# Mutations in a minibinder against an Oleiphilus AraC/XylS-type protein

The target was the HTH araC/xylS-type domain-containing protein from Oleiphilus sp. HI0043.

Target sequence: MPLEWKAITCVSADPVTAEMAAQQCKNELNRLMESRTLSDKVNELILSSVQFELSLEQTAKTLYMSKSTLIRKLKQEGKTFKLLMEDAKKKNAQYLLKKTDQKIDVIALQLGYEDVSNFGRSFKRWFGCAPSQYREG

Starting binder sequence: SIALLLAALQLILQALRAYRRWLELRRAGRPDASPEPVERALERAKRAVERVIASGPPDERREASGLFRHAFRMFIYLVAEERERQ

Structure prediction before any mutation:
């Protein structure tokens, strides 16, 4: 019966075929981040989050460890959760500013900032200039 | 519609596979391999996702946009990592 349903849907789109395609996407994403370091696993969770909203506590729970264990193990790799989050946001901000024409307030929202001013302060701390200056320079 | 969702998911998958090919080329001794084919694949996927967002039910919109967002951010992250190695 399952193969009968699948054979029928090869002629048209259906929910089962869409779910299989979604699972293939998830599998490919996991294969791209194949490194075994804890930092890489944390980076994948950050990159999959909505608006970069991911806490250390949620991360630890997902990785089946305590917060203190996660902090200690990341420190052994020379990292902190805060630095990993900032690095991911920095890389995304740079690309969005240089390679797209998205408005700066839209970029700020995508990166989890409540407003353009908060994003601008973080960006200036990272790169020494405002986002608009970075885009133009 | 489910057809728009499937099309978007297939284009995201194509972008992710183009991604792996790009990484393989760079690691096999072609560090100058351009990410442009991946960028084009992501642009096609983006347009398909936009159609899902424009006309699809909320669950389809969330799924397509979530997977595309993850793929896009992964691309950005890995391109930046590869440039730092040079």
């Amino acid at each position: 019966m399952p193969l009968e349903w699948k054979a029928i849907t090869c002629v048209s789109a259906d929910p089962v075929t869409a779910e299989m395609a979604a699972q293939q996407c998830k599998n490919e994403l996991n294969r791209l981040m194949e490194s075994r370091t804890l930092s890489d696993k944390v980076n994948e969770l950050i990159l999959s989050s909505v608006q970069f909203e991911l806490s250390l506590e949620q991360t630890a729970k997902t990785l089946y460890m305590s917060k203190s264990t996660l902090i200690r193990k990341l420190k052994q790799e020379g990292k902190t959760f805060k630095l990993l989050m900032e690095d991911a946001k920095k890389k995304n901000a740079q690309y969005l500013l240089k390679k797209t024409d998205q408005k700066i307030d839209v970029i700020a929202l995508q990166l989890g900032y409540e407003d353009v001013s908060n994003f601008g302060r973080s960006f200036k701390r990272w790169f020494g200039c405002a986002p608009s200056q970075y885009r133009e320079g | 519609s489910i057809a728009l969702l499937l099309a978007a998911l297939q284009l995201i998958l194509q972008a992710l596979r183009a991604y792996r090919r790009w990484l393989e080329l760079r690691r096999a001794g072609r560090p100058d391999a351009s990410p442009e084919p991946v960028e084009r694949a992501l642009e096609r996927a983006k347009r398909a996702v936009e159609r899902v967002i424009a006309s699809g039910p909320p669950d389809e919109r969330r799924e397509a946009s979530g997977l595309f967002r993850h793929a896009f951010r992964m691309f950005i992250y890995l391109v930046a990592e590869e440039r730092e190695r040079q």

All structures and binding outcomes here were computed, and none was checked by experiment.

1. The first mutant carried Tyr77→Phe in the binder's third helix, where the tyrosine had lain against target Met33, Asn43, Leu47 and Lys91 and hydrogen-bonded to Asn43. The prediction was a far worse binder, so the starting design remained the parent sequence. Phe77 kept three of those neighbours but lost Met33 and the hydrogen bond, while binder Glu84 came close to the like charge of target Asp87. Removing the hydroxyl probably cost a polar anchor.

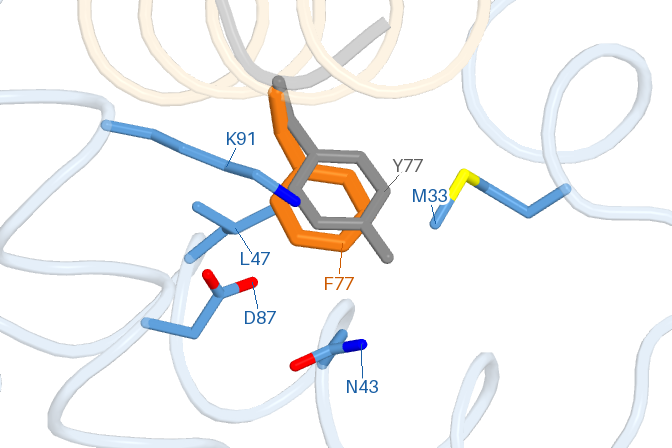
Tyr77→Phe beside target Met33, Asn43, Leu47 and Lys91, with the old side chain gray, the new one orange and target residues blue. In every panel, a dashed line is a polar contact in that particular model; only those that persist from model to model count as bonds in the text.

2. Ile76→Tyr and Ala80→Lys were made together in the third helix. Ile76 had touched target Lys91, Asn92 and Tyr95, and Ala80 had touched Lys91. Against the parent sequence, this mutant likely lost on binding by a wide margin. It could not be placed reliably on the target. Crowding by the tyrosine and repulsion between the new lysine and target Lys91 were both plausible, but neither mutation was tested alone.

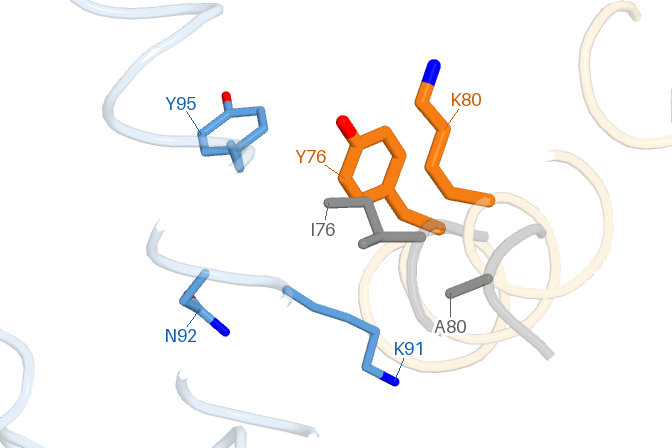
Ile76→Tyr and Ala80→Lys with target Lys91, Asn92 and Tyr95.

3. Tyr19→Leu replaced a ring in the first helix that had rested on target Leu32. With this mutation, the binder was predicted to grip the target far worse than the parent sequence did. No dependable bound arrangement emerged. Leucine, though hydrophobic, may have lacked the reach and flat face of an aromatic ring.

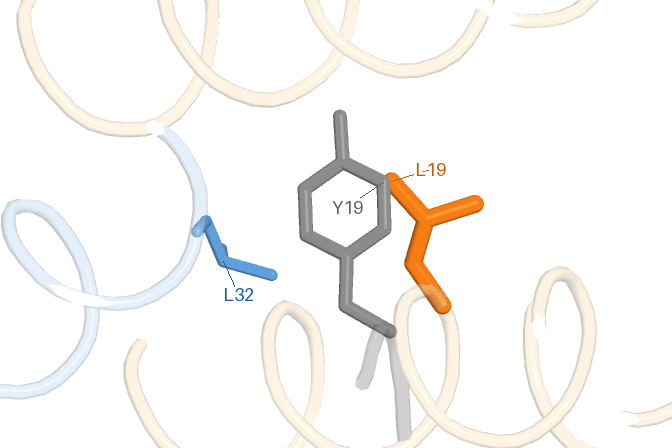
Tyr19→Leu near target Leu32, with the mutant laid onto the earlier design's pose.

4. Tyr77→Phe returned, this time with Glu81→Arg one turn along the helix. Tyr77 had its hydrogen bond to target Asn43, while Glu81 had formed a salt bridge with target Lys91 but sat near the negative Asp87. Set against the parent sequence, the mutant's predicted binding was superior, and both mutations were carried forward. Arg81 formed a salt bridge with target Asp40, and Phe77 touched Met33, Asn43, Leu47 and Lys91, although binder Glu84 again approached Asp87. Since Phe77 alone had done badly, the rescue pointed to Arg81, which probably relieved a repulsion while finding a new partner. Arg81 was never tried alongside Tyr77.

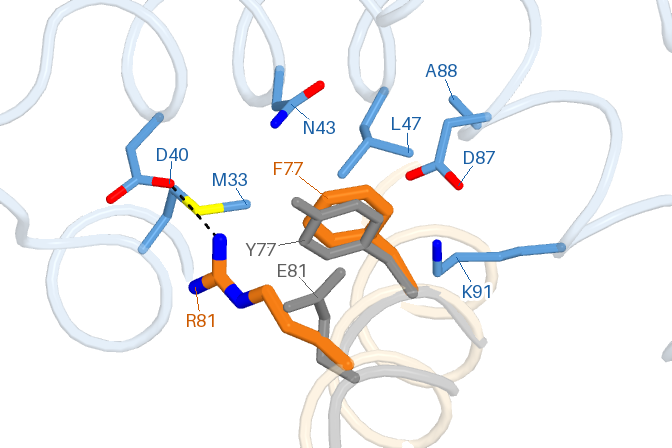
Tyr77→Phe and Glu81→Arg with target Met33, Asp40, Asn43, Leu47, Asp87 and Lys91.

5. Tyr19→Phe removed the hydroxyl from the first-helix ring that lay on target Leu32. Carrying it, the binder formed a modelled interaction far stronger than that of the parent sequence, and this mutant became the new parent. Phe19 still touched Leu32, so the contacts did not explain the gain. Taken with the leucine result, it suggested a site that suited an aromatic ring but penalized a polar tip, perhaps because the hydroxyl had to shed water.

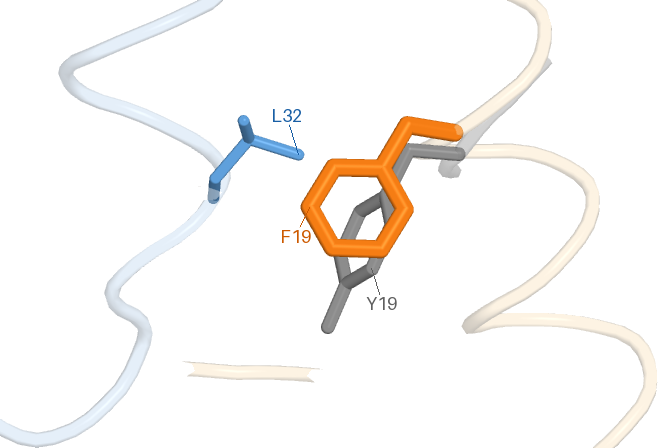
Tyr19→Phe beside target Leu32.

6. Phe19→Val and Phe77→Val replaced two binder rings, the first in contact with target Leu32 and the second with Met33, Asn43, Leu47 and Lys91. The computed result was a much worse binder than the parent sequence. Val19 still reached Leu32, but Val77 kept only Leu47. Binder Met74 also lost target Met33, and binder Glu84 lost a salt bridge to Lys91. Valine was probably too short to fill one or both sites, though the two effects could not be separated.

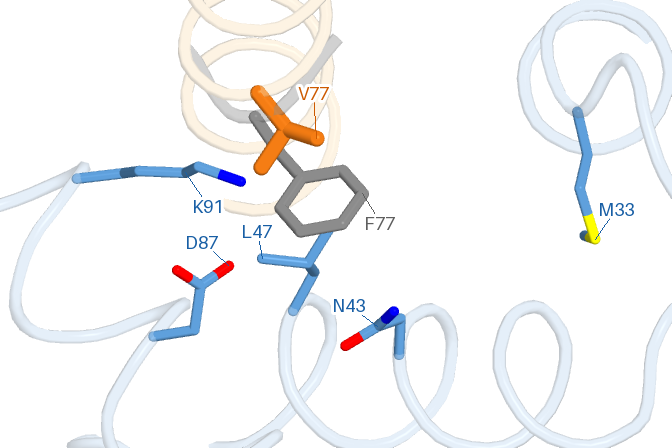
Phe77→Val with target Met33, Asn43, Leu47, Asp87 and Lys91.

7. Ile2→Thr, at the start of the first helix, came with Leu78→Ile in the third. Ile2 had leaned on target Asp14, Pro15 and Ala18, and Leu78 on target Leu32. The mutant likely tied with the parent sequence on binding and was not kept. Thr2 only grazed the same three residues, while Ile78 held on to Leu32. The tip of the first helix therefore seemed to contribute little.

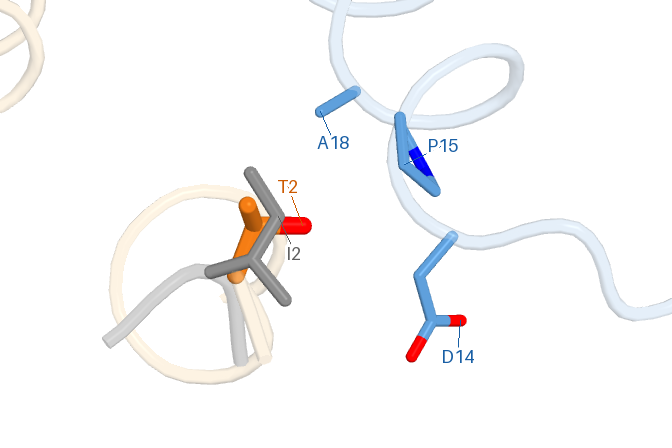
Ile2→Thr with target Asp14, Pro15 and Ala18.

8. Arg73→Pro and Phe75→His changed the middle of the third helix. Arg73 had hydrogen-bonded to the backbone of target Leu47 and Ser49 and lain against Leu47 and Phe52, while Phe75 had met target Tyr95. With these mutations, the binder was expected to hold the target far less well than the parent sequence did. It shifted position, leaving Pro73 just brushing target Glu44 and His75 without a steady partner. Binder His70 lost target Leu47 and Ser48, and binder Glu39 lost its hydrogen bond to Tyr95. The first helix picked up contacts, but its Arg26 came near the like charge of target Lys91. Proline could not replace arginine's hydrogen bonds and may have distorted the helix, though the histidine could also have contributed.

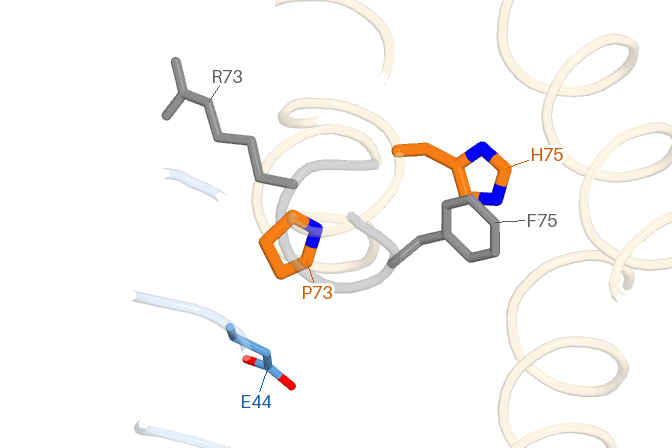
Arg73→Pro and Phe75→His near target Glu44, with the old binder laid onto the new pose.

9. Ile76→Val trimmed one carbon from a third-helix side chain that had sat against target Lys91, Asn92 and Tyr95. Predicted binding was indistinguishable from that of the parent sequence, which was retained. Val76 kept all three neighbours, and binder Arg73 gained a contact with Asn92. A smaller branched hydrophobic residue apparently covered this patch adequately.

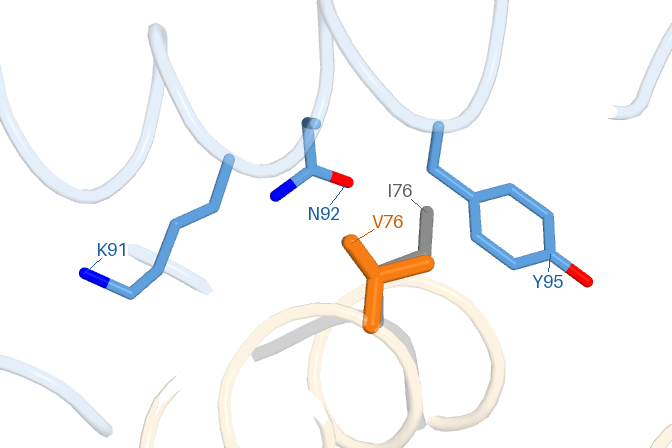
Ile76→Val with target Lys91, Asn92 and Tyr95.

10. Leu6→Ile altered an early first-helix residue that had touched target Thr17. The modelled interaction matched that of the parent sequence, and the mutation was not carried forward. Ile6 reached target Ala13 and Ala18 as well as Thr17. Elsewhere, target Glu34 gained a salt bridge with binder Arg85 but also a like-charged neighbour in binder Glu82. The charge effects may have offset each other, and extra packing at this edge seemed to add little.

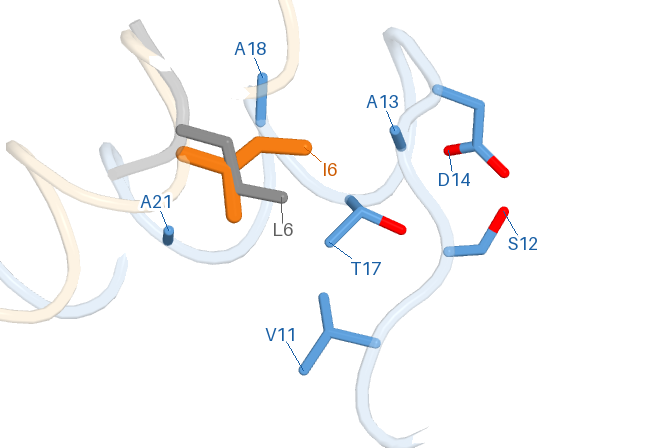
Leu6→Ile with target residues including Ala13, Thr17 and Ala18.

11. Phe19→Asp put an acid in place of the first-helix ring that had covered target Leu32. The prediction was a far poorer binder than the parent sequence. No trustworthy complex was obtained. A short, charged side chain was probably a bad partner for leucine, in keeping with the apparent preference for a nonpolar ring here.

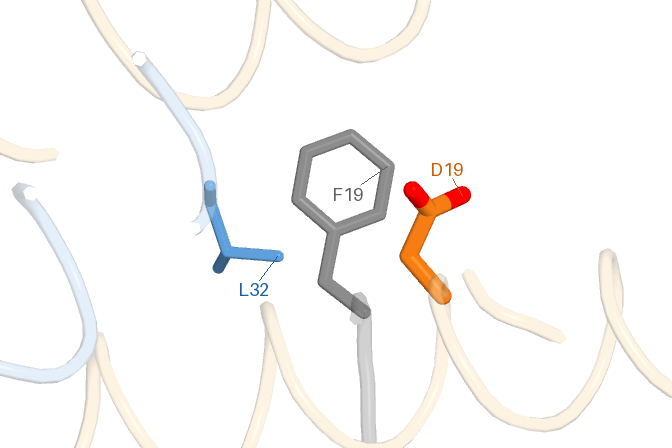
Phe19→Asp beside target Leu32.

12. Arg73→Ala was paired with Ile76→Thr in the third helix. The arginine had bonded to the target backbone at Leu47 and Ser49 and touched Phe52, and the isoleucine had contacted Lys91, Asn92 and Tyr95. Against the parent sequence, the pair likely lost on binding. Ala73 retained only packing against Leu47, while Thr76 kept Asn92 and Tyr95, added a hydrogen bond to Asn92 and lost Lys91. As the similarly shaped valine had been tolerated at position 76, the missing arginine was the likelier cause, but threonine's polarity could not be excluded.

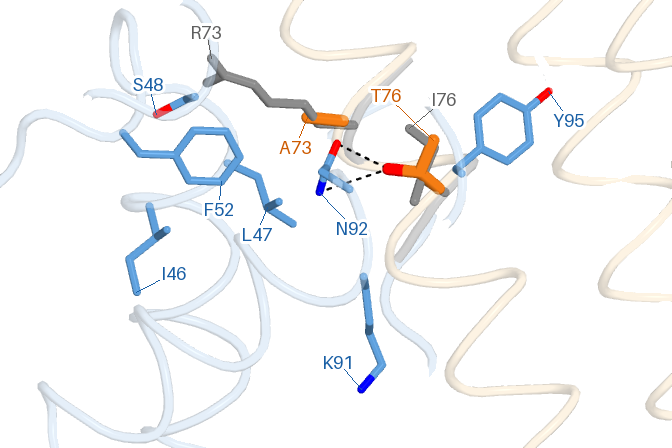
Arg73→Ala and Ile76→Thr with target Leu47, Phe52, Lys91, Asn92 and Tyr95.

13. Arg20→Trp in the first helix came with Arg81→Lys in the third. Arg20 had stood near the like charge of target Arg31, and Arg81 had paired with target Asp40. With both mutations, the predicted grip was worse than that of the parent sequence. Trp20 settled against target Arg31 and Leu32, but Lys81 made only glancing contact with Asp40 and Lys91, and binder Arg17 lost its salt bridge to target Glu28. The lost ion pairs may have outweighed the new packing, although neither mutation was isolated.

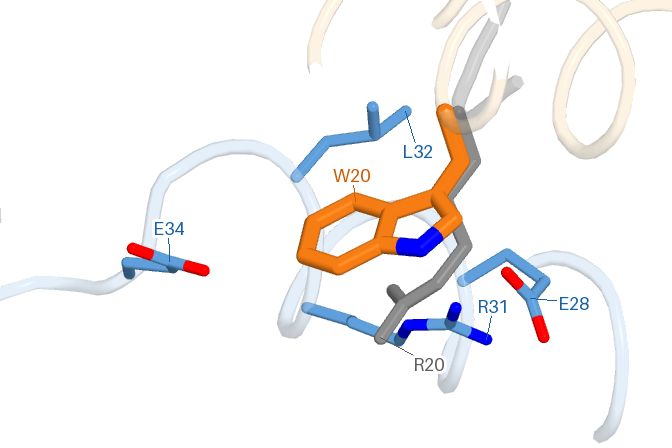
Arg20→Trp with target Glu28, Arg31, Leu32 and Glu34.

14. Leu13→Ser replaced a first-helix leucine that had lain across target Gln24, Cys25 and Glu28. The mutant's computed binding could not be told apart from that of the parent sequence, which stayed in place. Ser13 scarcely reached those residues, and binder Arg17 lost its salt bridge to Glu28, while binder Leu9 gained a contact with Cys25. That contact may have compensated, or Leu13 may have mattered less than its packing suggested.

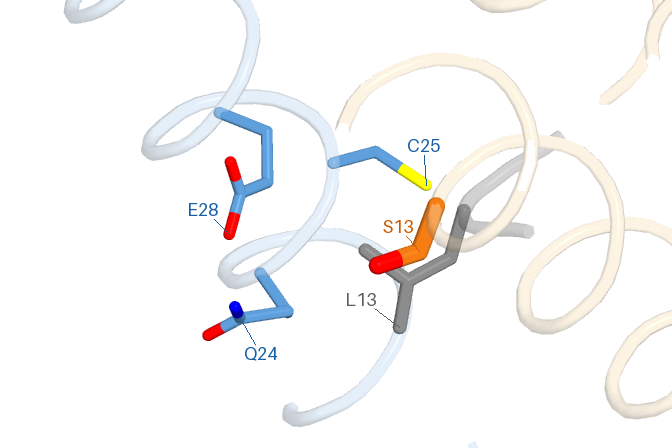
Leu13→Ser with target Gln24, Cys25 and Glu28.

15. Glu63→Asp shortened a third-helix acid that had only skimmed target Ala22. Carrying it, the binder formed a predicted interaction about as strong as that of the parent sequence, and the mutation was not adopted. Asp63 had no consistent contact with the target. With the charge preserved and so little contact to begin with, there was probably little to lose.

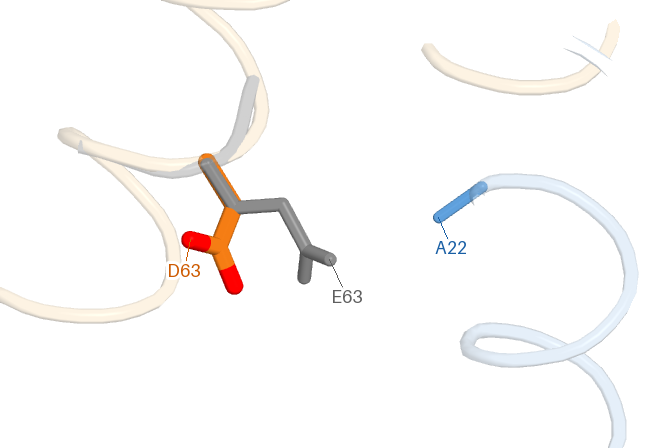
Glu63→Asp near target Ala22.

16. Leu16→Phe enlarged a residue in the middle of the first helix that had fitted against target Cys25, Glu28 and Leu29. The modelled outcome was a worse binder than the parent sequence. Phe16 kept Glu28 and Leu29 but traded Cys25 for Leu32. Binder Leu9 picked up Cys25, while binder Arg17 lost both its packing and its salt bridge with Glu28. That bridge had also vanished without evident cost in the Leu13→Ser mutant, so a poor fit of the larger ring was the more plausible reason.

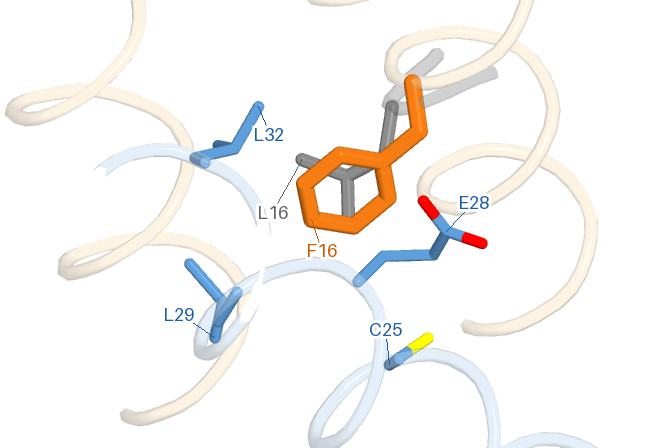
Leu16→Phe with target Cys25, Glu28, Leu29 and Leu32.

The best design overall was the fifth mutant, carrying Tyr19→Phe, Tyr77→Phe and Glu81→Arg. Its interface was modelled with confidence, and its predicted binding was far better than that of the starting design.

Final binder sequence: SIALLLAALQLILQALRAFRRWLELRRAGRPDASPEPVERALERAKRAVERVIASGPPDERREASGLFRHAFRMFIFLVARERERQ

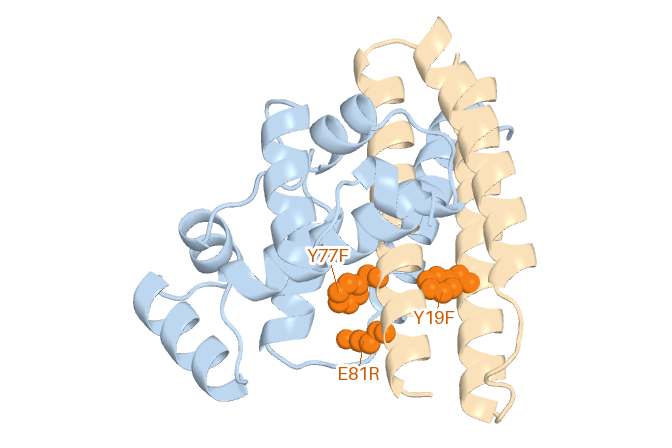
The whole final complex, with the target pale blue, the binder pale orange and the side chains that differ from the start shown as orange spheres.

The predictions favored a binder whose first and third helices covered the target's hydrophobic Leu29, Leu32, Met33 and Leu47. The clearest preferences were for phenylalanine at binder position 19, against target Leu32, and, alongside Phe77, for arginine at 81, within reach of target Asp40. Leucine suited position 16 better than phenylalanine did. Paired mutations suggested, less firmly, keeping an aromatic ring at 77 and an arginine at 73 to bond to the target backbone. Position 76 accepted either isoleucine or valine, and the substitutions tried at 2, 6, 13, 63 and 78 made little predicted difference.

The predictions disfavored leucine or aspartate at binder position 19, and Phe77 while Glu81 remained. They also went against valines at both 19 and 77, Pro73 with His75, Ala73 with Thr76, Tyr76 with Lys80, and Trp20 with Lys81, each tested only as a pair.